# Nanobody design against a Chryseomicrobium ferritin family protein

The target is a ferritin family protein from Chryseomicrobium: MNTELENVIRDKYEAYYHYRQLYDHTRDKTLRKSILHIAEDEKAHYEMFQQLYFLLTGDYVKNLKKPEPFSDNRQFLHHALEKELDAADHYKMLVLKAQGSEHVTPFWIAMHDEMEHAIRLQTYLYEFDERS

The starting nanobody, numbered sequentially rather than by an antibody scheme: QVQLVESGGGLVQPGGSLRLSCVDSRSDFNVLFSNWYRQAPGKERELVAALAADGGAGYADSVKGRFTISRDNAKNTVYLQMRDLKPEDTAVYYCNLLLFNDLRNSPWGQGTQVTVSS

Computed backbone of the complex, before any changes:
């Protein structure tokens, strides 16, 4: 469980910076607002899982590194969409494992939000393809 | 919007006890985590106790066994019972709630001073 939470926390940390980068490179007002929503959710998930980790261990995950910037927006969008869908499946499994446990709620929240993020990313990809 | 009010701080001698309270005047019962942080002068704010909605509690090593976090849902109040206080516990104590119906908007209180000195 602790190693799994460490990986989740690192993934959320890195995702935040990547979605901030996408936000900075997005000019359409509606898409910018949508990507900012994802970025702020990732930050909130990071904090939520750090608090769960603290509850279990008495400490925070430390020494997290900012990810390397992505170089291509379209390639990033495709990878991010697949990653959000895979993450939703993973959180579903964690919810199932945690049923009857006091710790299930953070995983449930993340599962639902990852599906919303996938919808937002698919909308972005659609708009990106229509413009090219 | 959400307003948190901390109370119960004060001056206490080493070995003494205090009970901090944090009241959520707009309670909506959607609290995922209730937290107590502290910040000593010139230091970063640190989490000292966390309480999950389902009753699980966690503590920083520096306060484990001396501090107890609890919540009274009927009063919408989070408590930090502090025992065997030490000079290094001197800080401003803040409560913070992580709300699962508005996860991105985590309210903070104004803080309450705890001073431990002879």
């Amino acid at each position: 469980m602790n190693t799994e939470l460490e990986n989740v926390i690192r993934d959320k940390y890195e995702a935040y910076y990547h979605y901030r980068q996408l936000y900075d490179h997005t000019r359409d007002k509606t898409l910018r607002k949508s990507i900012l929503h994802i970025a702020e959710d990732e930050k909130a998930h990071y904090e939520m899982f750090q608090q769960l980790y603290f509850l279990l261990t008495g400490d925070y995950v430390k020494n997290l590194k900012k990810p390397e910037p992505f170089s291509d927006n379209r390639q990033f969008l495709h990878h991010a969409l697949e990653k959000e869908l895979d993450a939703a499946d993973h959180y579903k499994m964690l919810v199932l494992k945690a049923q009857g446990s006091e710790h299930v709620t953070p995983f449930w929240i993340a599962m639902h939000d990852e599906m919303e993020h996938a919808i937002r990313l698919q909308t972005y990809l659609y708009e990106f393809d229509e413009r090219s | 919007q959400v307003q948190l009010v901390e109370s119960g701080g004060g001056l206490v001698q080493p070995g003494g006890s205090l009970r901090l309270s944090c009241v959520d005047s707009r309670s909506d019962f959607n609290v995922l985590f209730s937290n107590w942080y502290r910040q000593a002068p010139g230091k970063e704010r640190e989490l000292v106790a966390a309480l999950a909605a389902d009753g699980g509690a966690g503590y920083a090593d520096s306060v484990k066994g001396r501090f107890t976090i609890s919540r009274d849902n009927a009063k919408n109040t989070v408590y930090l019972q502090m025992r065997d206080l030490k000079p290094e516990d001197t800080a401003v104590y803040y409560c913070n709630l992580l709300l699962f119906n508005d996860l991105r908007n985590s309210p903070w209180g104004q803080g309450t001073q705890v001073t431990v000195s002879s």

All structures and binding changes described here are computed predictions, not laboratory measurements.

## Trial 1: A to V at position 57

Replacing A with V at position 57, in the binder's CDR2 loop, leaves predicted affinity about the same. Both side chains only graze target L55, so the two extra methyl groups apparently find little new surface to cover. The starting design remains the running best.

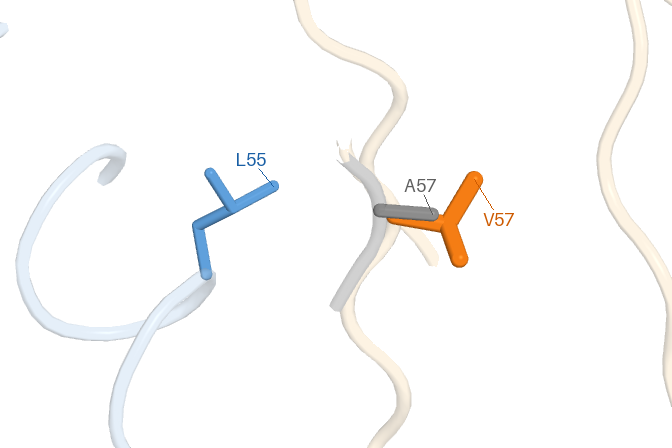
A to V at binder position 57 with target L55, showing the old side chain in gray, the new one in orange and the target in blue. Throughout, dashed lines are the polar contacts of just the one model drawn; the text goes by what most predictions agree on, which may be fewer bonds.

## Trial 2: A to L at position 52

Predicted affinity increases with A to L at position 52 in CDR2, and this becomes the running best. Where alanine hardly reaches target L55, leucine rests against both L55 and target E102. Binder D54 also loses its contact with E102, separating two negative charges. Better packing and reduced repulsion are both plausible contributors.

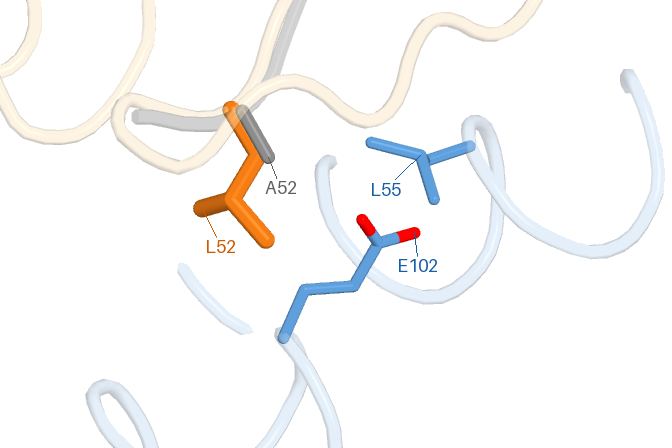
A to L at binder position 52, with target L55 and E102.

## Trial 3: Y to N at position 59, L to G at position 98

This trial pairs Y to N at position 59 in CDR2 with L to G at position 98 in CDR3. Predicted affinity decreases, and neither is kept.

Position 59 skims target F54 and G58 either way. Glycine at 98, however, gives up leucine's packing against target M48, and binder N35 loses its hydrogen bond to target Q51. New contacts elsewhere, including binder F33 against M48, do not appear to compensate. Removing the leucine is the likelier cause, though the pair does not isolate it.

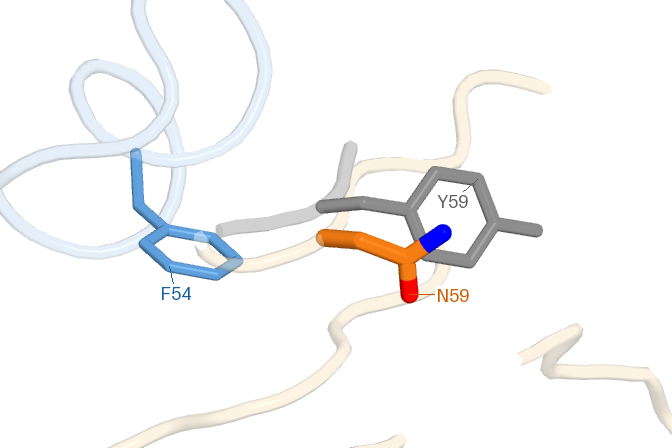
Y to N at binder position 59, with target F54.

## Trial 4: A to R at position 50, G to N at position 56

With two CDR2 replacements, A to R at position 50 and G to N at position 56, predicted affinity decreases sharply. In the running best, which stands, A50 sits against target F54 and the G56 backbone hydrogen-bonds to target E102. The variant cannot be placed reliably on the target, so its contacts are unknown. Arginine may be too large and charged for the space beside F54, or the loop may need glycine's flexibility.

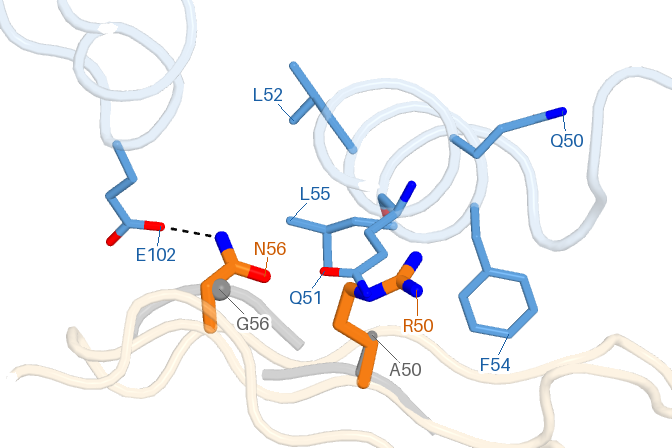
A to R at binder position 50 and G to N at 56, with target Q50, Q51, L52, F54, L55 and E102.

## Trial 5: F to Y at position 100

F to Y at position 100 in CDR3 makes little difference to predicted affinity and is not carried forward. Phenylalanine leans on target I109, while tyrosine leans on target T105, about a helical turn away. This looks like an even trade of contacts.

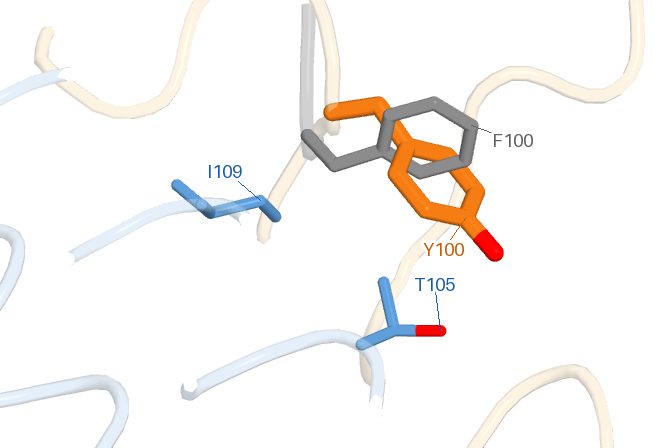
F to Y at binder position 100, with target T105 and I109.

## Trial 6: G to W at position 58

Changing G to W at position 58 in CDR2 brings a large decrease in predicted affinity, so glycine stays. Tryptophan does press against target F54 and L55, which glycine only brushes. But binder A50 comes off F54, binder F33 comes off target L52, and the binder's G56 backbone loses its bond to target E102. The bulky ring probably makes its own contacts at the expense of its neighbors' fit.

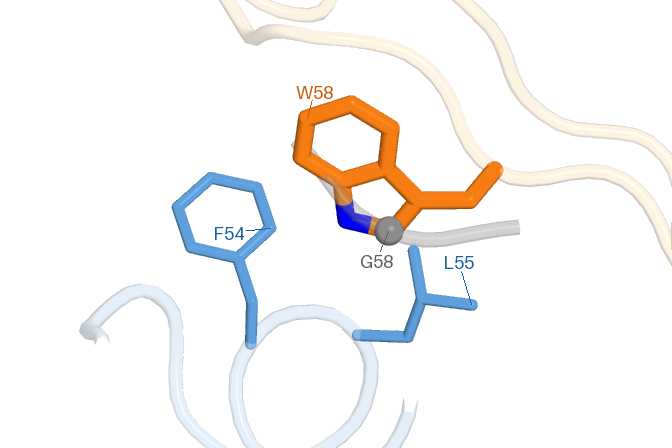
G to W at binder position 58, with target F54 and L55.

## Trial 7: L to Y at position 52

Predicted affinity holds roughly steady after L to Y at position 52. Tyrosine keeps leucine's contacts with target L55 and E102, reaches target H103 and P106, and hydrogen-bonds to the E102 backbone. Meanwhile, the bond from binder G56 to E102 disappears, which may offset those gains. The running best keeps leucine.

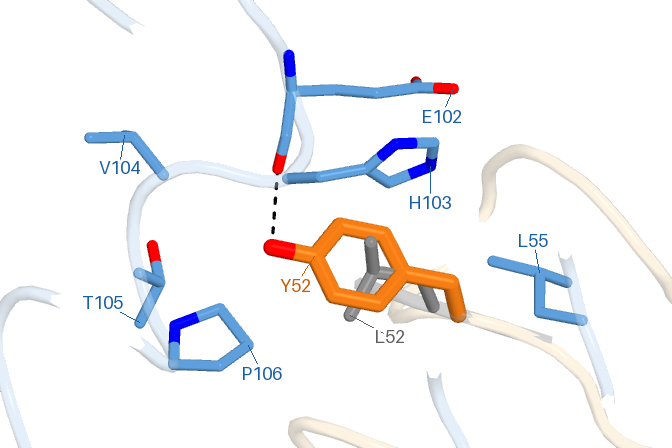
L to Y at binder position 52, with target L55 and E102 through P106.

## Trial 8: L to I at position 32, G to I at position 58

Here L to I at position 32 in CDR1 accompanies G to I at position 58. Predicted affinity decreases steeply, and both are dropped.

Beforehand, binder L32 lies against target M48 and T105, and binder G58 lightly meets target F54 and L55. Afterward there is no trustworthy model of the complex. Crowding at 58 would agree with the tryptophan result, but isoleucine's branching near the backbone could also disturb position 32.

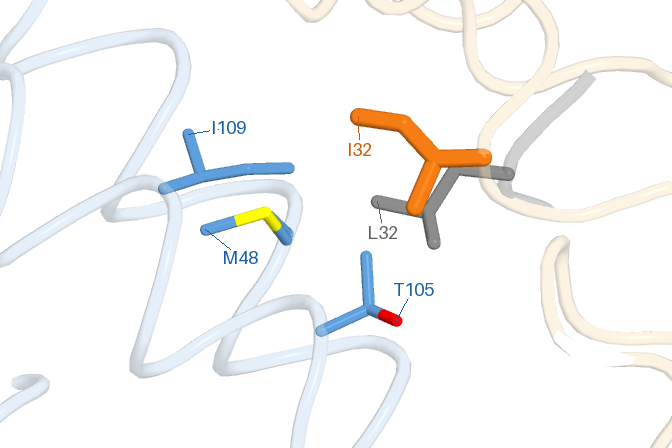
L to I at binder position 32, with target M48, T105 and I109.

## Trial 9: F to S at position 100

Replacing F with S at position 100 increases predicted affinity, and S100 joins L52 in the running best. Serine retains only a glancing contact with target I109, where phenylalanine packed, while binder L32 gains contact with target P106. One reading is that removing the ring lets CDR1 settle closer to this target helix.

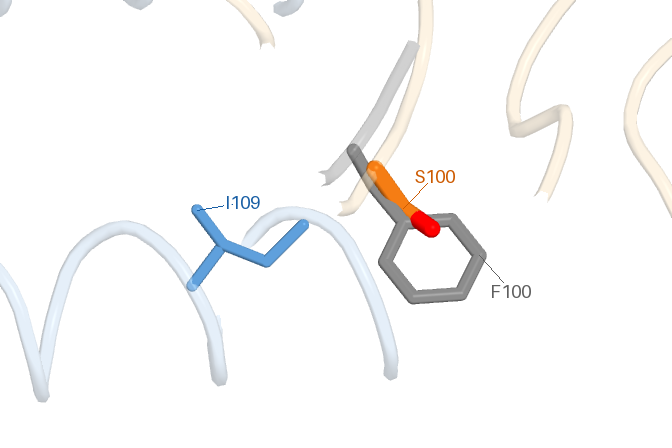
F to S at binder position 100, with target I109.

## Trial 10: F to T at position 29

F to T at position 29 in CDR1 leaves predicted affinity essentially unchanged, and the running best stays as it is. Neither residue makes a lasting contact with the target, which fits the indifference to such a different side chain.

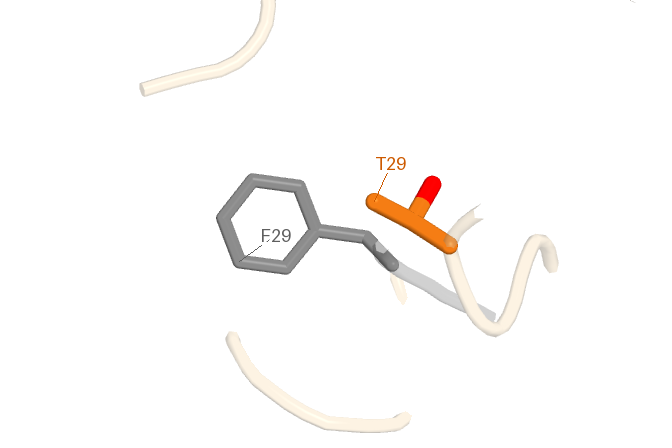
F to T at binder position 29, with no target residue near enough to draw.

## Trial 11: Y to D at position 59

After Y to D at position 59, predicted affinity is about level, so the replacement is not adopted. Aspartate, like tyrosine, only skirts target F54 and G58. Two hydrogen bonds appear, from binder Y37 to target Q51 and between the backbones of binder D61 and target G58, while binder L32 leaves target P106. Extra hydrogen bonds need not add up to a net gain.

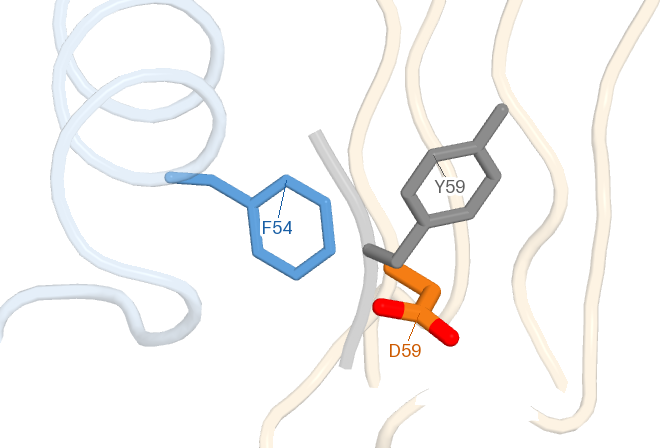
Y to D at binder position 59, with target F54.

## Trial 12: Y to E at position 59

Y to E at position 59 has no appreciable effect on predicted affinity, and tyrosine remains. The longer acid has the same faint contacts with target F54 and G58, and binder Y37 again bonds to target Q51. This tolerance supports the suspicion that position 98 drives the loss in trial 3.

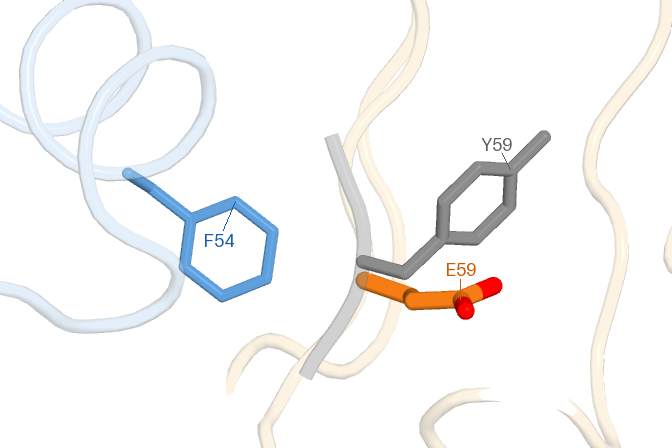
Y to E at binder position 59, with target F54.

## Trial 13: L to R at position 52

When L changes to R at position 52, predicted affinity decreases greatly, and leucine is retained. Leucine contacts target E102 in the running best, so a positive charge might seem attractive. Yet arginine lies along target L55 and E102 without forming a salt bridge. Binder D54 moves back near the like charge of E102, and binder G56 loses its bond to it. A charged group beside hydrophobic L55, with no ion pair to repay the loss of water, may be costly.

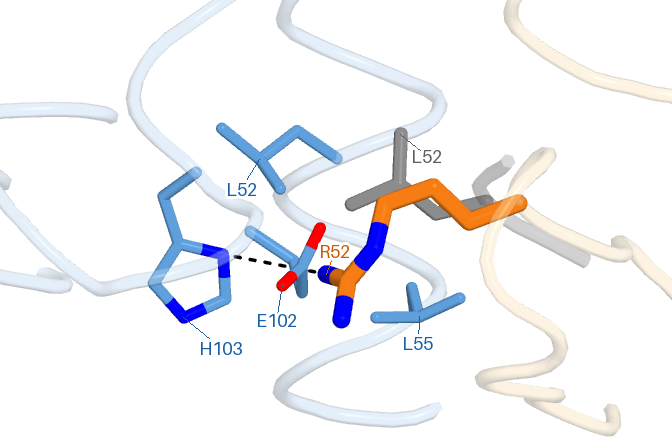
L to R at binder position 52, with target L52, L55, E102 and H103.

## Trial 14: F to L at position 33, L to P at position 103

Combining F to L at position 33 in CDR1 with L to P at position 103 in CDR3 gives similar predicted affinity, and the pair is set aside.

Binder F33 spans target Q51, L52 and L55, whereas leucine reaches only Q51. Position 103 shifts from target M48 to I109, and binder L32 also leaves M48. New hydrogen bonds from binder Y37 and N96 to Q51 may balance the lost packing.

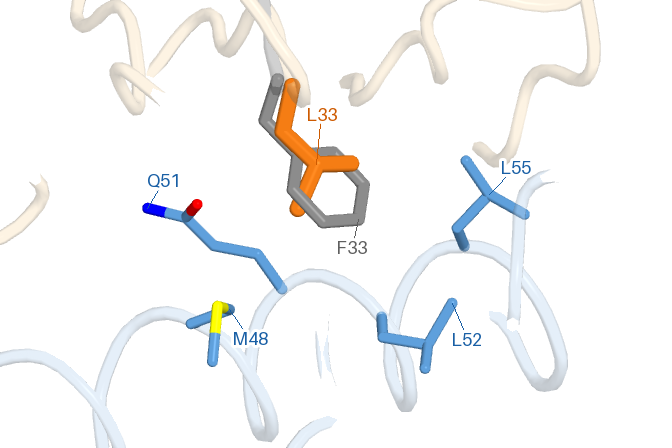
F to L at binder position 33, with target M48, Q51, L52 and L55.

## Trial 15: S to H at position 100

S to H at position 100 decreases predicted affinity, so serine stays. Histidine makes only marginal contact with target T105 and I109, and binder L32 loses the contact with target P106 that arrived with serine. Together with the phenylalanine and tyrosine results, this suggests that a small side chain fits here better than a ring.

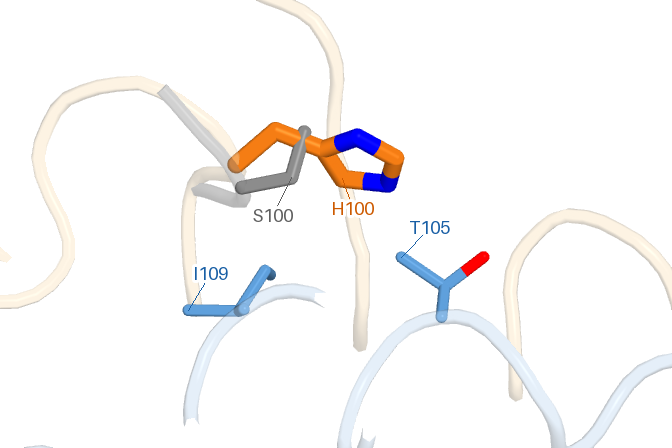
S to H at binder position 100, with target T105 and I109.

## Trial 16: D to N at position 102, L to P at position 103

Predicted affinity scarcely moves with D to N at position 102 and L to P at position 103, leaving the running best unchanged. Position 102 has no stable target contact in either form. Proline exchanges leucine's packing against target M48 for slight contact with target A44 and I109. Binder Y37 and R104 gain hydrogen bonds to target Q51 and H37, respectively, while binder G56 loses its bond to target E102. These changes seem to cancel.

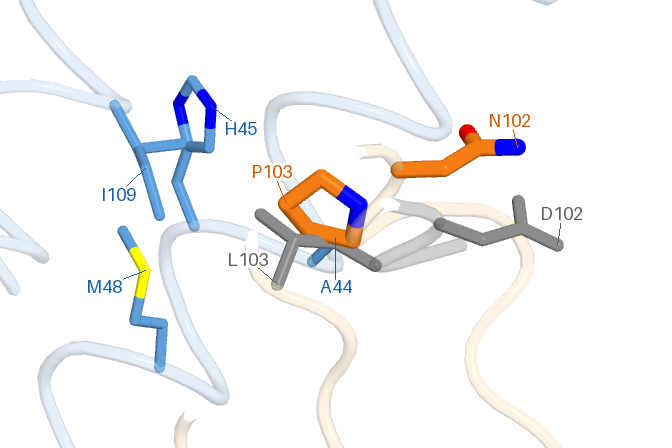
D to N at binder position 102 and L to P at 103, with target A44, H45, M48 and I109.

## Trial 17: F to T at position 29, L to P at position 103

Together, F to T at position 29 and L to P at position 103 increase predicted affinity, and both enter the running best.

T29 has no steady target partner, and P103 again leaves target M48 to graze A44 and I109. Binder Y37 and N96 gain hydrogen bonds to target Q51, while target E102 gains contact with binder D54 and loses its bond to binder G56. Proline may shape CDR3 in a way that helps the bonding around Q51. Still, T29 alone and the other P103 pairs are neutral, so the gain belongs to the combination, and the contacts do not fully explain it.

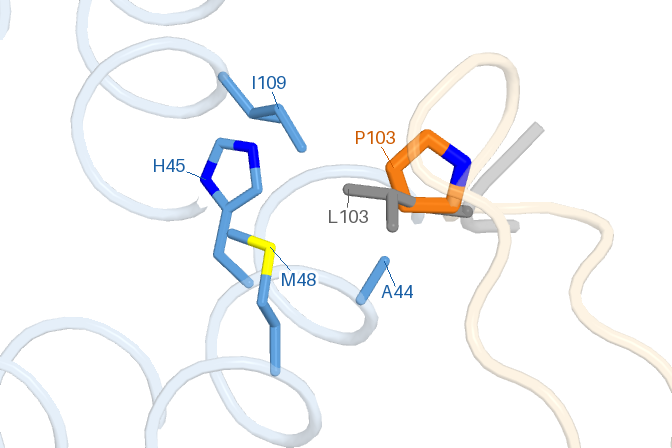
L to P at binder position 103, with target A44, H45, M48 and I109.

## What this target wants from a binder

The best design overall carries F to T at position 29, A to L at 52, F to S at 100 and L to P at 103. Its predicted affinity is far higher than the starting design's, and its interface is modelled with confidence.

Final sequence: QVQLVESGGGLVQPGGSLRLSCVDSRSDTNVLFSNWYRQAPGKERELVAALLADGGAGYADSVKGRFTISRDNAKNTVYLQMRDLKPEDTAVYYCNLLLSNDPRNSPWGQGTQVTVSS

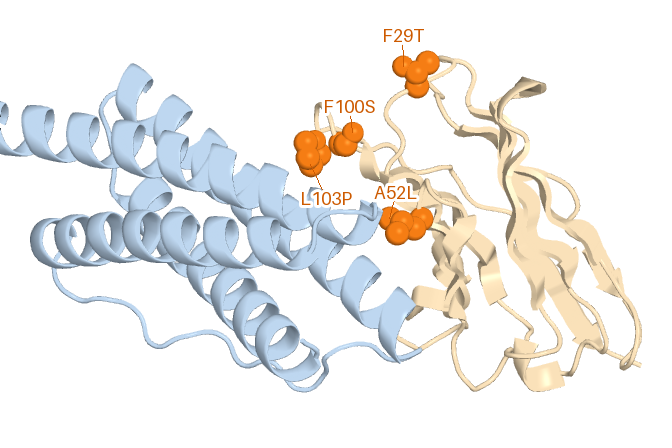
The whole final complex, with the target pale blue, the binder pale orange and the side chains that differ from the start as orange spheres.

The predictions favor hydrophobic cover along the target helix bearing M48, L52, F54 and L55. Binder L32 and L98 cover M48, binder F33 covers the two leucines, and binder A50 joins framework residues L47 and A60 around F54. Within that patch, target Q51 has polar partners in binder N35, Y37 and N96, although the Y37 bond also appears in variants that do not improve. Farther along, binder R104 forms salt bridges with target E40 and D41, a pairing no replacement tests directly.

At binder position 52, the predictions favor a sizable uncharged side chain, leucine or tyrosine, facing target L55, E102 and H103. They prefer small serine to a ring at 100, glycine at 58, and proline at 103 when paired with threonine at 29. Position 57 tolerates valine, and 59 tolerates acids.

The clearest things to avoid are arginine at 52 and tryptophan at 58. Arginine at 50, asparagine at 56, isoleucine at 32 or 58, and glycine at 98 are also suspect, though the evidence against them comes only from paired replacements.